A minibinder against a nuclear pore complex subunit

The surface this binder covered was mostly helical, with a short loop at its edge, and it mixed hydrophobic side chains with charged ones. It belonged to a Cytophagales protein annotated as a nuclear pore complex subunit, of which we may have been seeing just one domain. Every structure and every binding outcome here came from computation, not measurement.

The target: MYTAKGTESSPEIHLDFQKGLFRISGKSIPENPWEVYQPILDHLAEYQKAPISDTILEIELEFFNTSSSKMLLDIINELEKIHAANKSNVLIKWMYNDEDMMEVGEDFKYLLSVPFELINVS

The 70-residue starting binder: NMTEEEALEPARDFIVEAAGQRGDPDKWRRIILGNPELYSEAVLEALGRIGSRRIRELARELLEEYDAKQ

The predicted pose of the binder on its target:
């Protein structure tokens, strides 16, 4: 399991590889997005070798910057590859509480072929 | 100048960059119109194919502006 505490500028991260439950939540405007997101990519490089049968990524961000957006897409693309290879049933859950974040979720959903749900948590 | 295939990557890059908490189509319009060398007619056409509803509407409006200037 990998965890990171959230701050005012970086998200809370929980990766439970035994359950296939991954969560990124809070705020993401880090000065160094690599320090925040590269550990996730590194763990996914190992996870993809023998993933659990069902994988869920929950994203619940109040806001994030452009550099975080690029890293998030990289993470989702890695999960999309696992899904496309039939190694795991992958689902992305995009959790939003306002219209702007809902529309951002739609932008990502349109770019991707992985199962992707928009969930209102207002 | 760009082919349809070459325009897909810049179009995807724009969508990902715009996904930050800007949320404002007028800001997107200013970015595109301020950088015409990056956002050619081919890139706008690609946005009209792969974008969400709001992005496709913006792309359609901007393509009409390009046509009006020709």
């Amino acid at each position: 399991m990998y965890t990171a505490k959230g701050t005012e500028s970086s998200p809370e991260i929980h990766l439970d590889f035994q359950k296939g439950l991954f969560r990124i939540s809070g705020k993401s405007i880090p000065e160094n997005p690599w320090e925040v997101y590269q550990p996730i990519l590194d763990h996914l490089a190992e996870y993809q070798k023998a993933p659990i049968s069902d994988t869920i990524l929950e994203i619940e961000l109040e806001f994030f910057n452009t550099s975080s957006s690029k890293m998030l897409l990289d993470i989702i693309n890695e999960l999309e590859k696992i899904h496309a290879a039939n190694k795991s049933n992958v689902l992305i859950k995009w959790m939003y509480n306002d219209e702007d974040m809902m529309e951002v979720g739609e932008d990502f959903k349109y770019l991707l072929s992985v199962p992707f749900e928009l969930i209102n948590v207002s | 100048n760009m082919t349809e295939e070459e325009a897909l990557e810049p179009a995807r890059d724009f969508i990902v960059e715009a996904a930050g908490q800007r949320g404002d189509p007028d800001k997107w319009r200013r970015i595109i119109l301020g950088n015409p060398e990056l956002y050619s007619e081919a890139v706008l056409e690609a946005l009209g194919r792969i974008g969400s509803r709001r992005i496709r509407e913006l792309a359609r409006e901007l393509l009409e502006e390009y046509d009006a200037k020709q």

The binder's first helix lay against target T66, S69, K70, L73, D107, F108 and L111, while its fourth helix and the preceding loop met target E103, E106 and D107. Each trial mutated the baseline, the best binder so far, and was compared with it.

Trial 1 was I15W, replacing a first-helix isoleucine that rested against target D107 and L111. The mutation was predicted to destabilize the complex. No reliable binding arrangement emerged, perhaps because the space suited isoleucine's shape better than a broad, rigid ring.

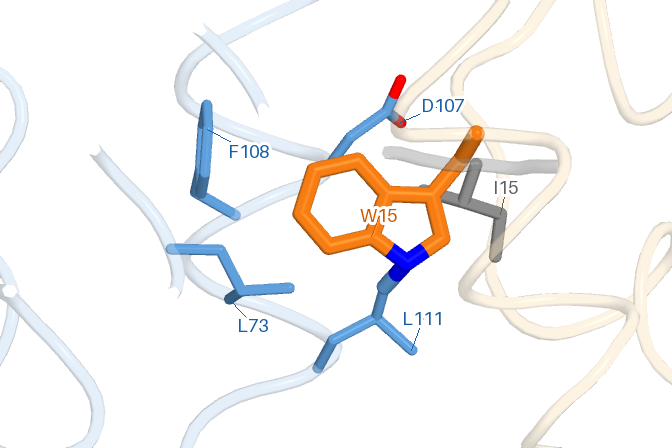
I15W near target L73, D107, F108 and L111, with the old side chain gray, the new one orange and target residues blue. These views use one predicted model apiece and draw its polar contacts as dashes; the text goes by what most predictions agree on, which may be fewer bonds.

Trial 2, R56Y, changed a fourth-helix arginine that only grazed target Y110. Predicted affinity fell. The model could not place the variant with confidence, and so faint an original contact did little to explain why.

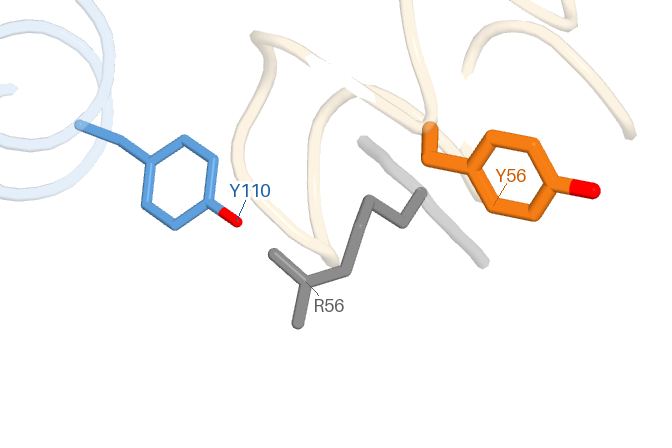
R56Y beside target Y110.

Trial 3 paired P10L in the first helix with E65A in the fourth; neither old residue consistently touched the target. By the model, this binder was more likely to bind, and it became the baseline. The new residues also stayed clear. Leucine and alanine both favor helices, whereas proline disrupts them, so a steadier fold was plausible, though neither mutation could be credited alone.

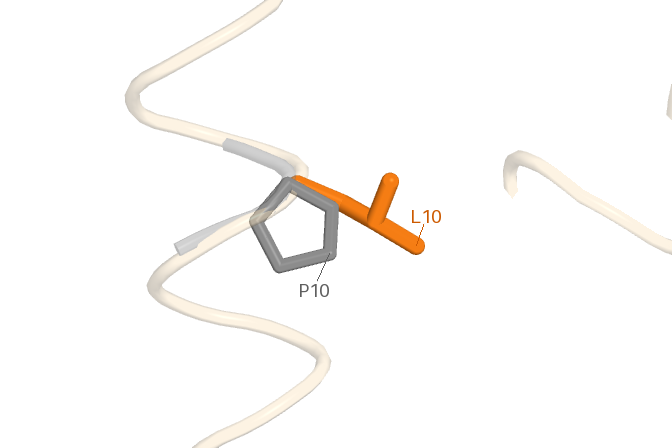
P10L, with no target residue close enough to draw.

Trial 4 combined A19G and R22H. Binder A19, in the first helix, nestled against target F64 and F108, while loop residue R22 formed a salt bridge with target D98 and leaned on target M101. Predicted affinity fell sharply, and no dependable pose remained. Losing either the methyl group or the long, charged side chain could have been responsible.

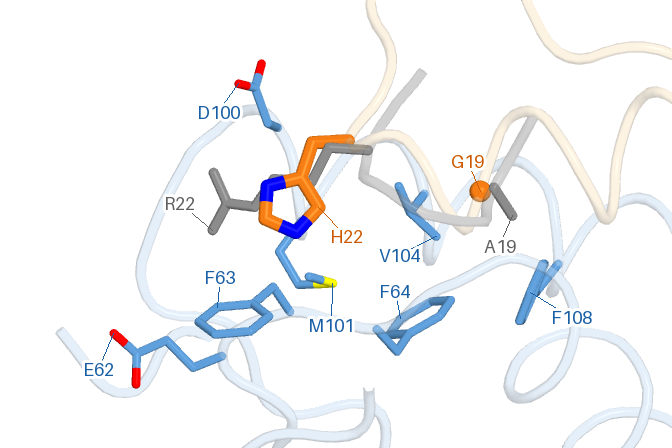
A19G and R22H near target F64, M101, V104 and F108.

Trial 5 made G23W, at a loop glycine with no lasting target contact. This was predicted to stabilize the complex and was carried forward. The tryptophan made no lasting contact either; it may have restricted a flexible loop.

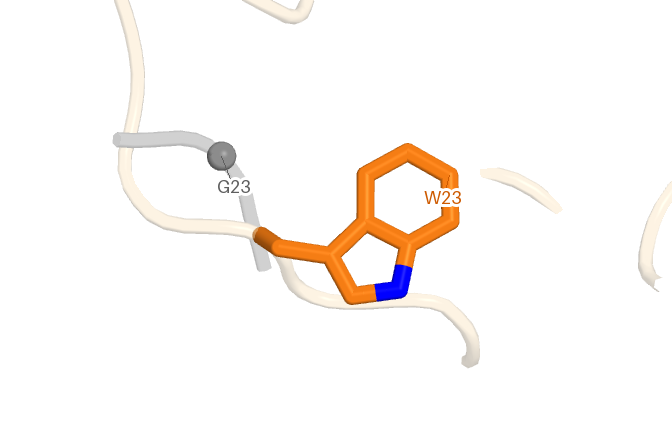
G23W, with no target residue within drawing range.

Trial 6 joined I15T, at the isoleucine against target D107 and L111, to R56M, at the arginine brushing target Y110. The model rated the pair much less likely to bind and found no convincing placement. Threonine offered less hydrophobic surface and methionine removed a charge, but their effects could not be separated.

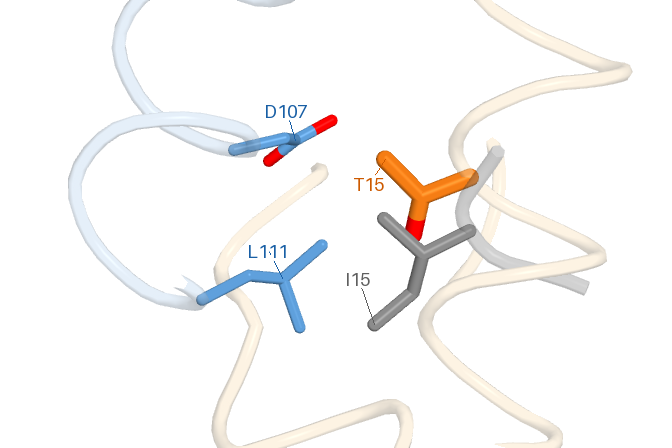
I15T beside target D107 and L111.

Trial 7 was G34N, at a second-helix position without steady target contact. Predicted affinity was essentially unchanged, and the baseline stood. Asparagine likewise stayed off the interface, which probably explained the indifference.

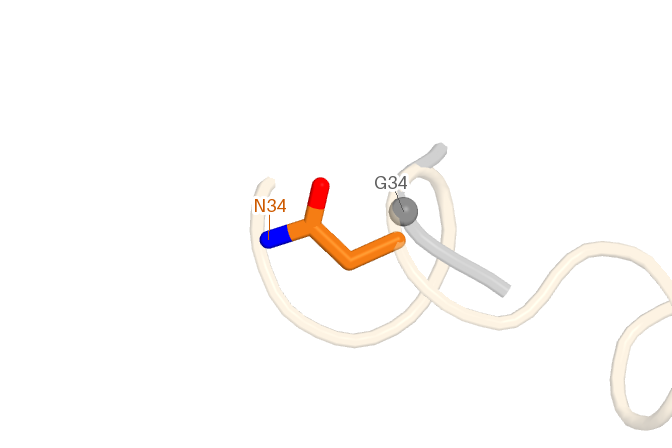
G34N, with no target residue near enough to show.

Trial 8 took A19G alone, removing the methyl group that sat against target F108. It was predicted to destabilize the complex severely. Glycine merely skimmed target F64, S69 and V104. So this mutation was costly even without R22H, probably because it gave up hydrophobic packing and loosened the helix.

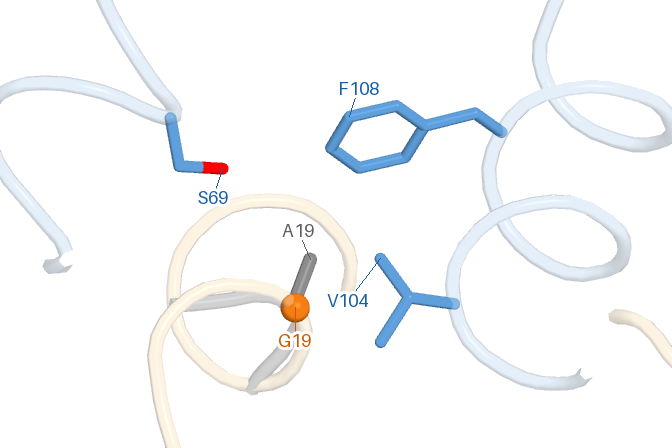
A19G among target S69, V104 and F108.

Trial 9, R56H, returned to the arginine at the fringe of target Y110. Predicted affinity dropped steeply. Histidine held no steady contact, although binder R54 gained a salt bridge with target E103. Arginine's length and charge might have mattered, as with the other replacements here, but the contacts did not account for so large a loss.

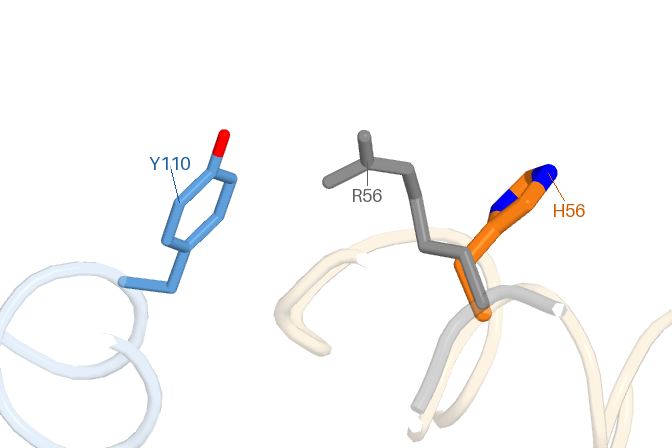
R56H next to target Y110.

Trial 10 was R54K. In the baseline, this fourth-helix arginine lay along target E103 and formed a salt bridge with target D107. The variant was far less likely to bind, by the model, and had no trustworthy pose. Lysine kept the charge, so arginine's longer reach and its flat guanidinium group, which can donate several hydrogen bonds, probably counted too.

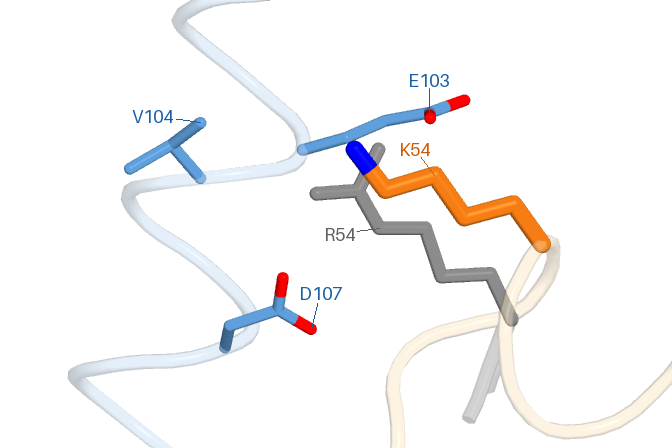
R54K near target E103, V104 and D107.

Trial 11 introduced I15H, again at the isoleucine packed against target D107 and L111. Predicted affinity fell a long way, and the binder could not be positioned reliably. Taken with tryptophan, this suggested that the site preferred a branched aliphatic side chain to a ring.

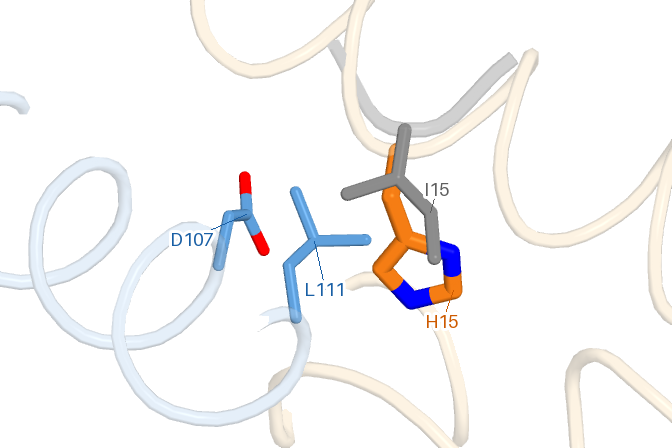
I15H beside target D107 and L111.

Trial 12 made G48F, at a third-helix glycine that held no regular contact with the target. Predicted affinity rose, giving a new baseline. Phenylalanine made no steady contact itself, but nearby binder I50 now packed against target L111, while binder R12 lost a hydrogen bond to that leucine's backbone. Replacing glycine may have firmed up the helix that presented I50.

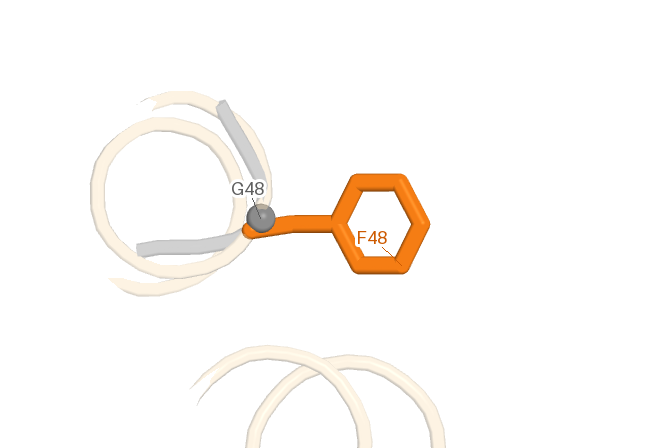
G48F, with no target residue close enough to appear.

Trial 13 combined I50L and R54H. Binder I50 rested on target L111, and binder R54 packed against target E103 and paired with target D107. Together the mutations were predicted to destabilize the complex greatly, leaving no credible arrangement. Short, mostly neutral histidine was an unlikely substitute where even lysine had fared poorly, though leucine's different branching might also have contributed.

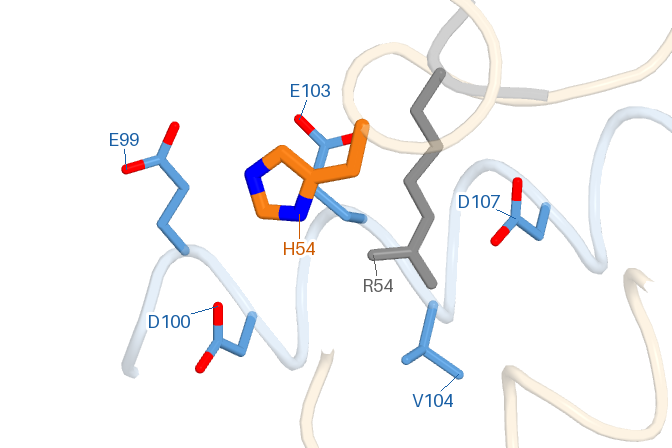
R54H near target E103, V104 and D107.

Trial 14 brought R29K and I31S, both at second-helix residues lacking steady target contact. The model judged this variant more likely to bind, and both mutations were kept. The new residues remained off the interface, but binder E17 gained packing against target K70 and binder I55 against target D107, while binder R53 lost a salt bridge with target E103. A small adjustment of the helices was a possible cause, attributable to neither mutation individually.

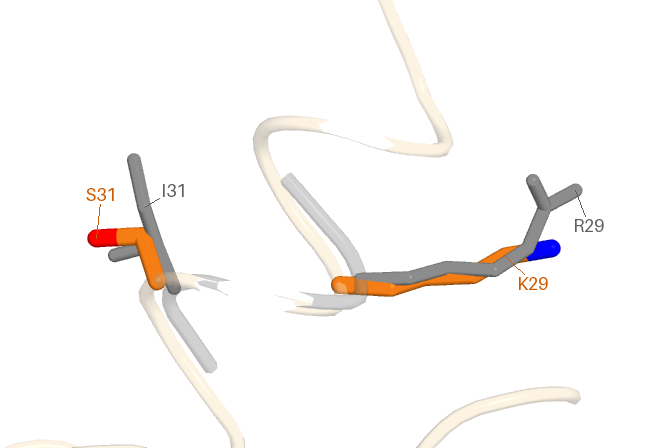
R29K and I31S, with no target residue in drawing range.

Trial 15, R30Q, changed a neighboring arginine that also had no persistent target contact. The binder was about as likely to bind as before, by the model, so the baseline stayed. Glutamine made no persistent contact either, suggesting that this charge mattered little.

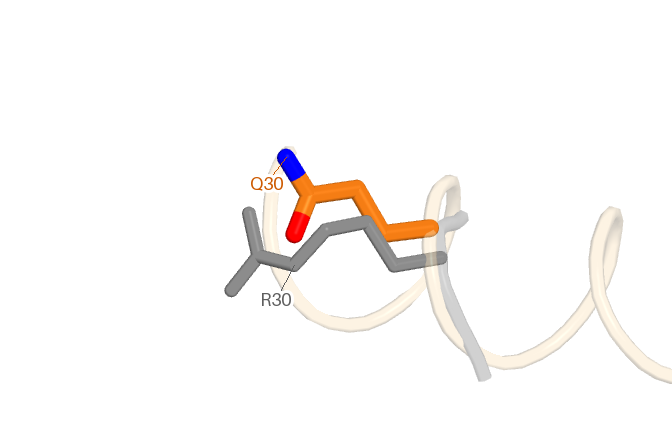
R30Q, with no target residue close enough to show.

Trial 16 paired V16L with I55A. Binder V16 sat against target S69, K70 and L73, with a backbone hydrogen bond to S69, and binder I55 touched target D107. Predicted affinity plunged, and the model settled on no reliable pose. Leucine might have crowded a snug site, alanine might have left a gap, or both.

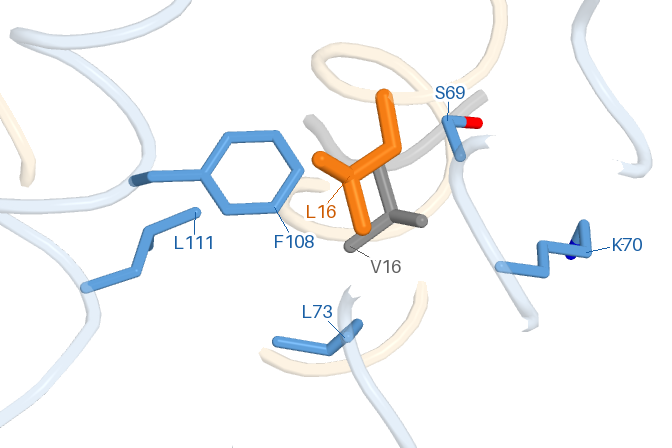
V16L among target S69, K70, L73, F108 and L111.

Trial 17 was E37G, at a loop glutamate with no stable target contact. It was predicted to leave the stability of the complex about the same and was not adopted. Glycine also stayed off the target, and the loop apparently tolerated its flexibility.

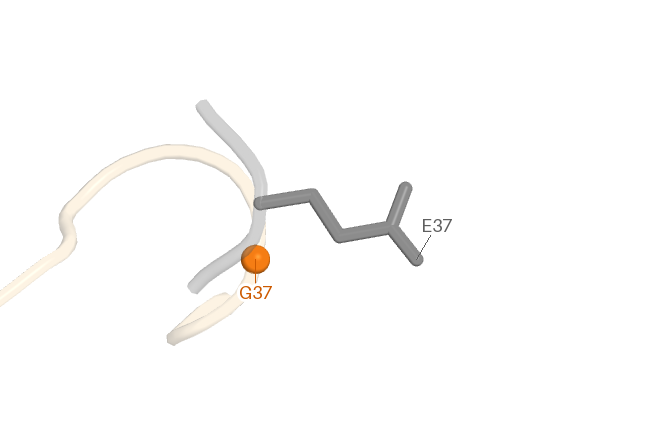
E37G, with no target residue near enough to draw.

Trial 18 combined G51D, in the loop before the fourth helix, with R56K; both old residues lightly brushed target Y110. By the model, binding became much less likely, and the binder's placement was uncertain. Aspartate might have strained the loop or been repelled by the acidic target surface, or lysine might have been another poor stand-in for R56.

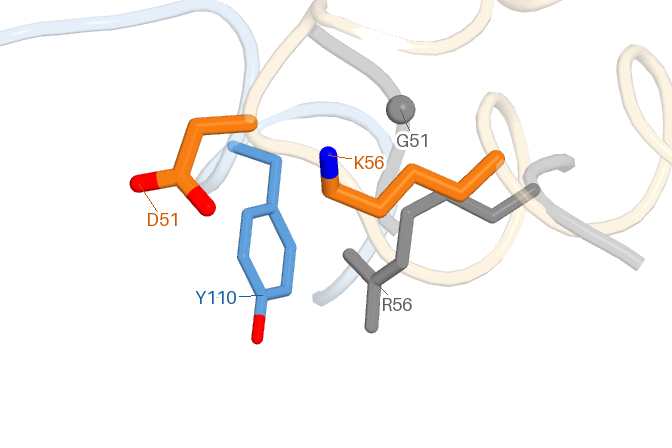
G51D and R56K near target Y110, with the variant laid onto the earlier design's pose.

Trial 19 made I15L and G20D in the first helix. Binder I15 lay against target D107 and L111, while G20 skimmed target F64, N65, T66 and S69. Predicted affinity fell. Leucine kept isoleucine's contacts and aspartate packed against target N65, but the pose shifted. Binder V16 lost its hydrogen bond and packing with target S69, and binder E17 its packing with target T66. In exchange, binder A19 made a backbone hydrogen bond to target S69, Q21 reached target F63, and R12 regained its bond to the backbone of target L111. Aspartate's bulk may have displaced the helix, though leucine could not be cleared.

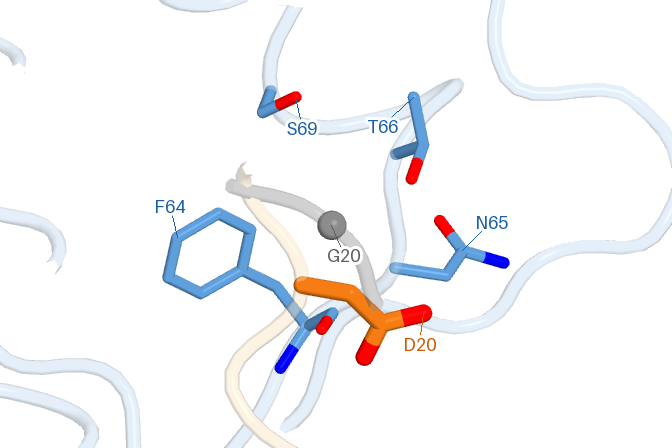
G20D beside target F64, N65, T66 and S69.

The best design overall was the one from trial 14, carrying P10L, G23W, R29K, I31S, G48F and E65A. Its predicted affinity was far above that of the start, and its interface was modelled with confidence.

The final sequence: NMTEEEALELARDFIVEAAGQRWDPDKWKRSILGNPELYSEAVLEALFRIGSRRIRELARELLEAYDAKQ

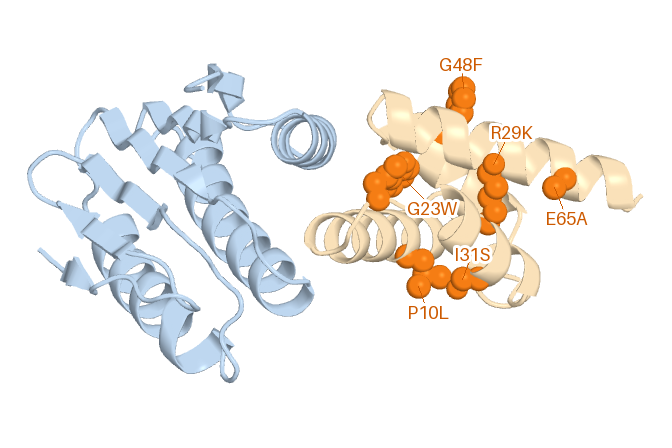
The whole final complex, with the target pale blue, the binder pale orange and side chains that differ from the start as orange spheres.

What did this target want? The predictions favored compact hydrophobic side chains on the binder: I15 against target D107 and L111, V16 against target S69, K70 and L73, A19 on target F108, I50 on target L111 and I55 on target D107. Around them, binder E17 formed a salt bridge with target K70, and V16 and E17 made backbone hydrogen bonds to target S69 and T66, respectively. Binder S52 touched target E106 and Y110 and hydrogen-bonded to target D107, which also took a salt bridge from binder R54. The roles of V16, I50 and I55 were tested only in paired mutations, and those of E17 and S52 not at all.

The predictions argued against rings at binder position 15, glycine at 19, and replacing arginine at 54 or 56, and more tentatively against aspartate at 20 or 51. Every predicted gain came from positions without steady target contact, so the favored approach was to preserve the contacting side chains and refine the scaffold that held them.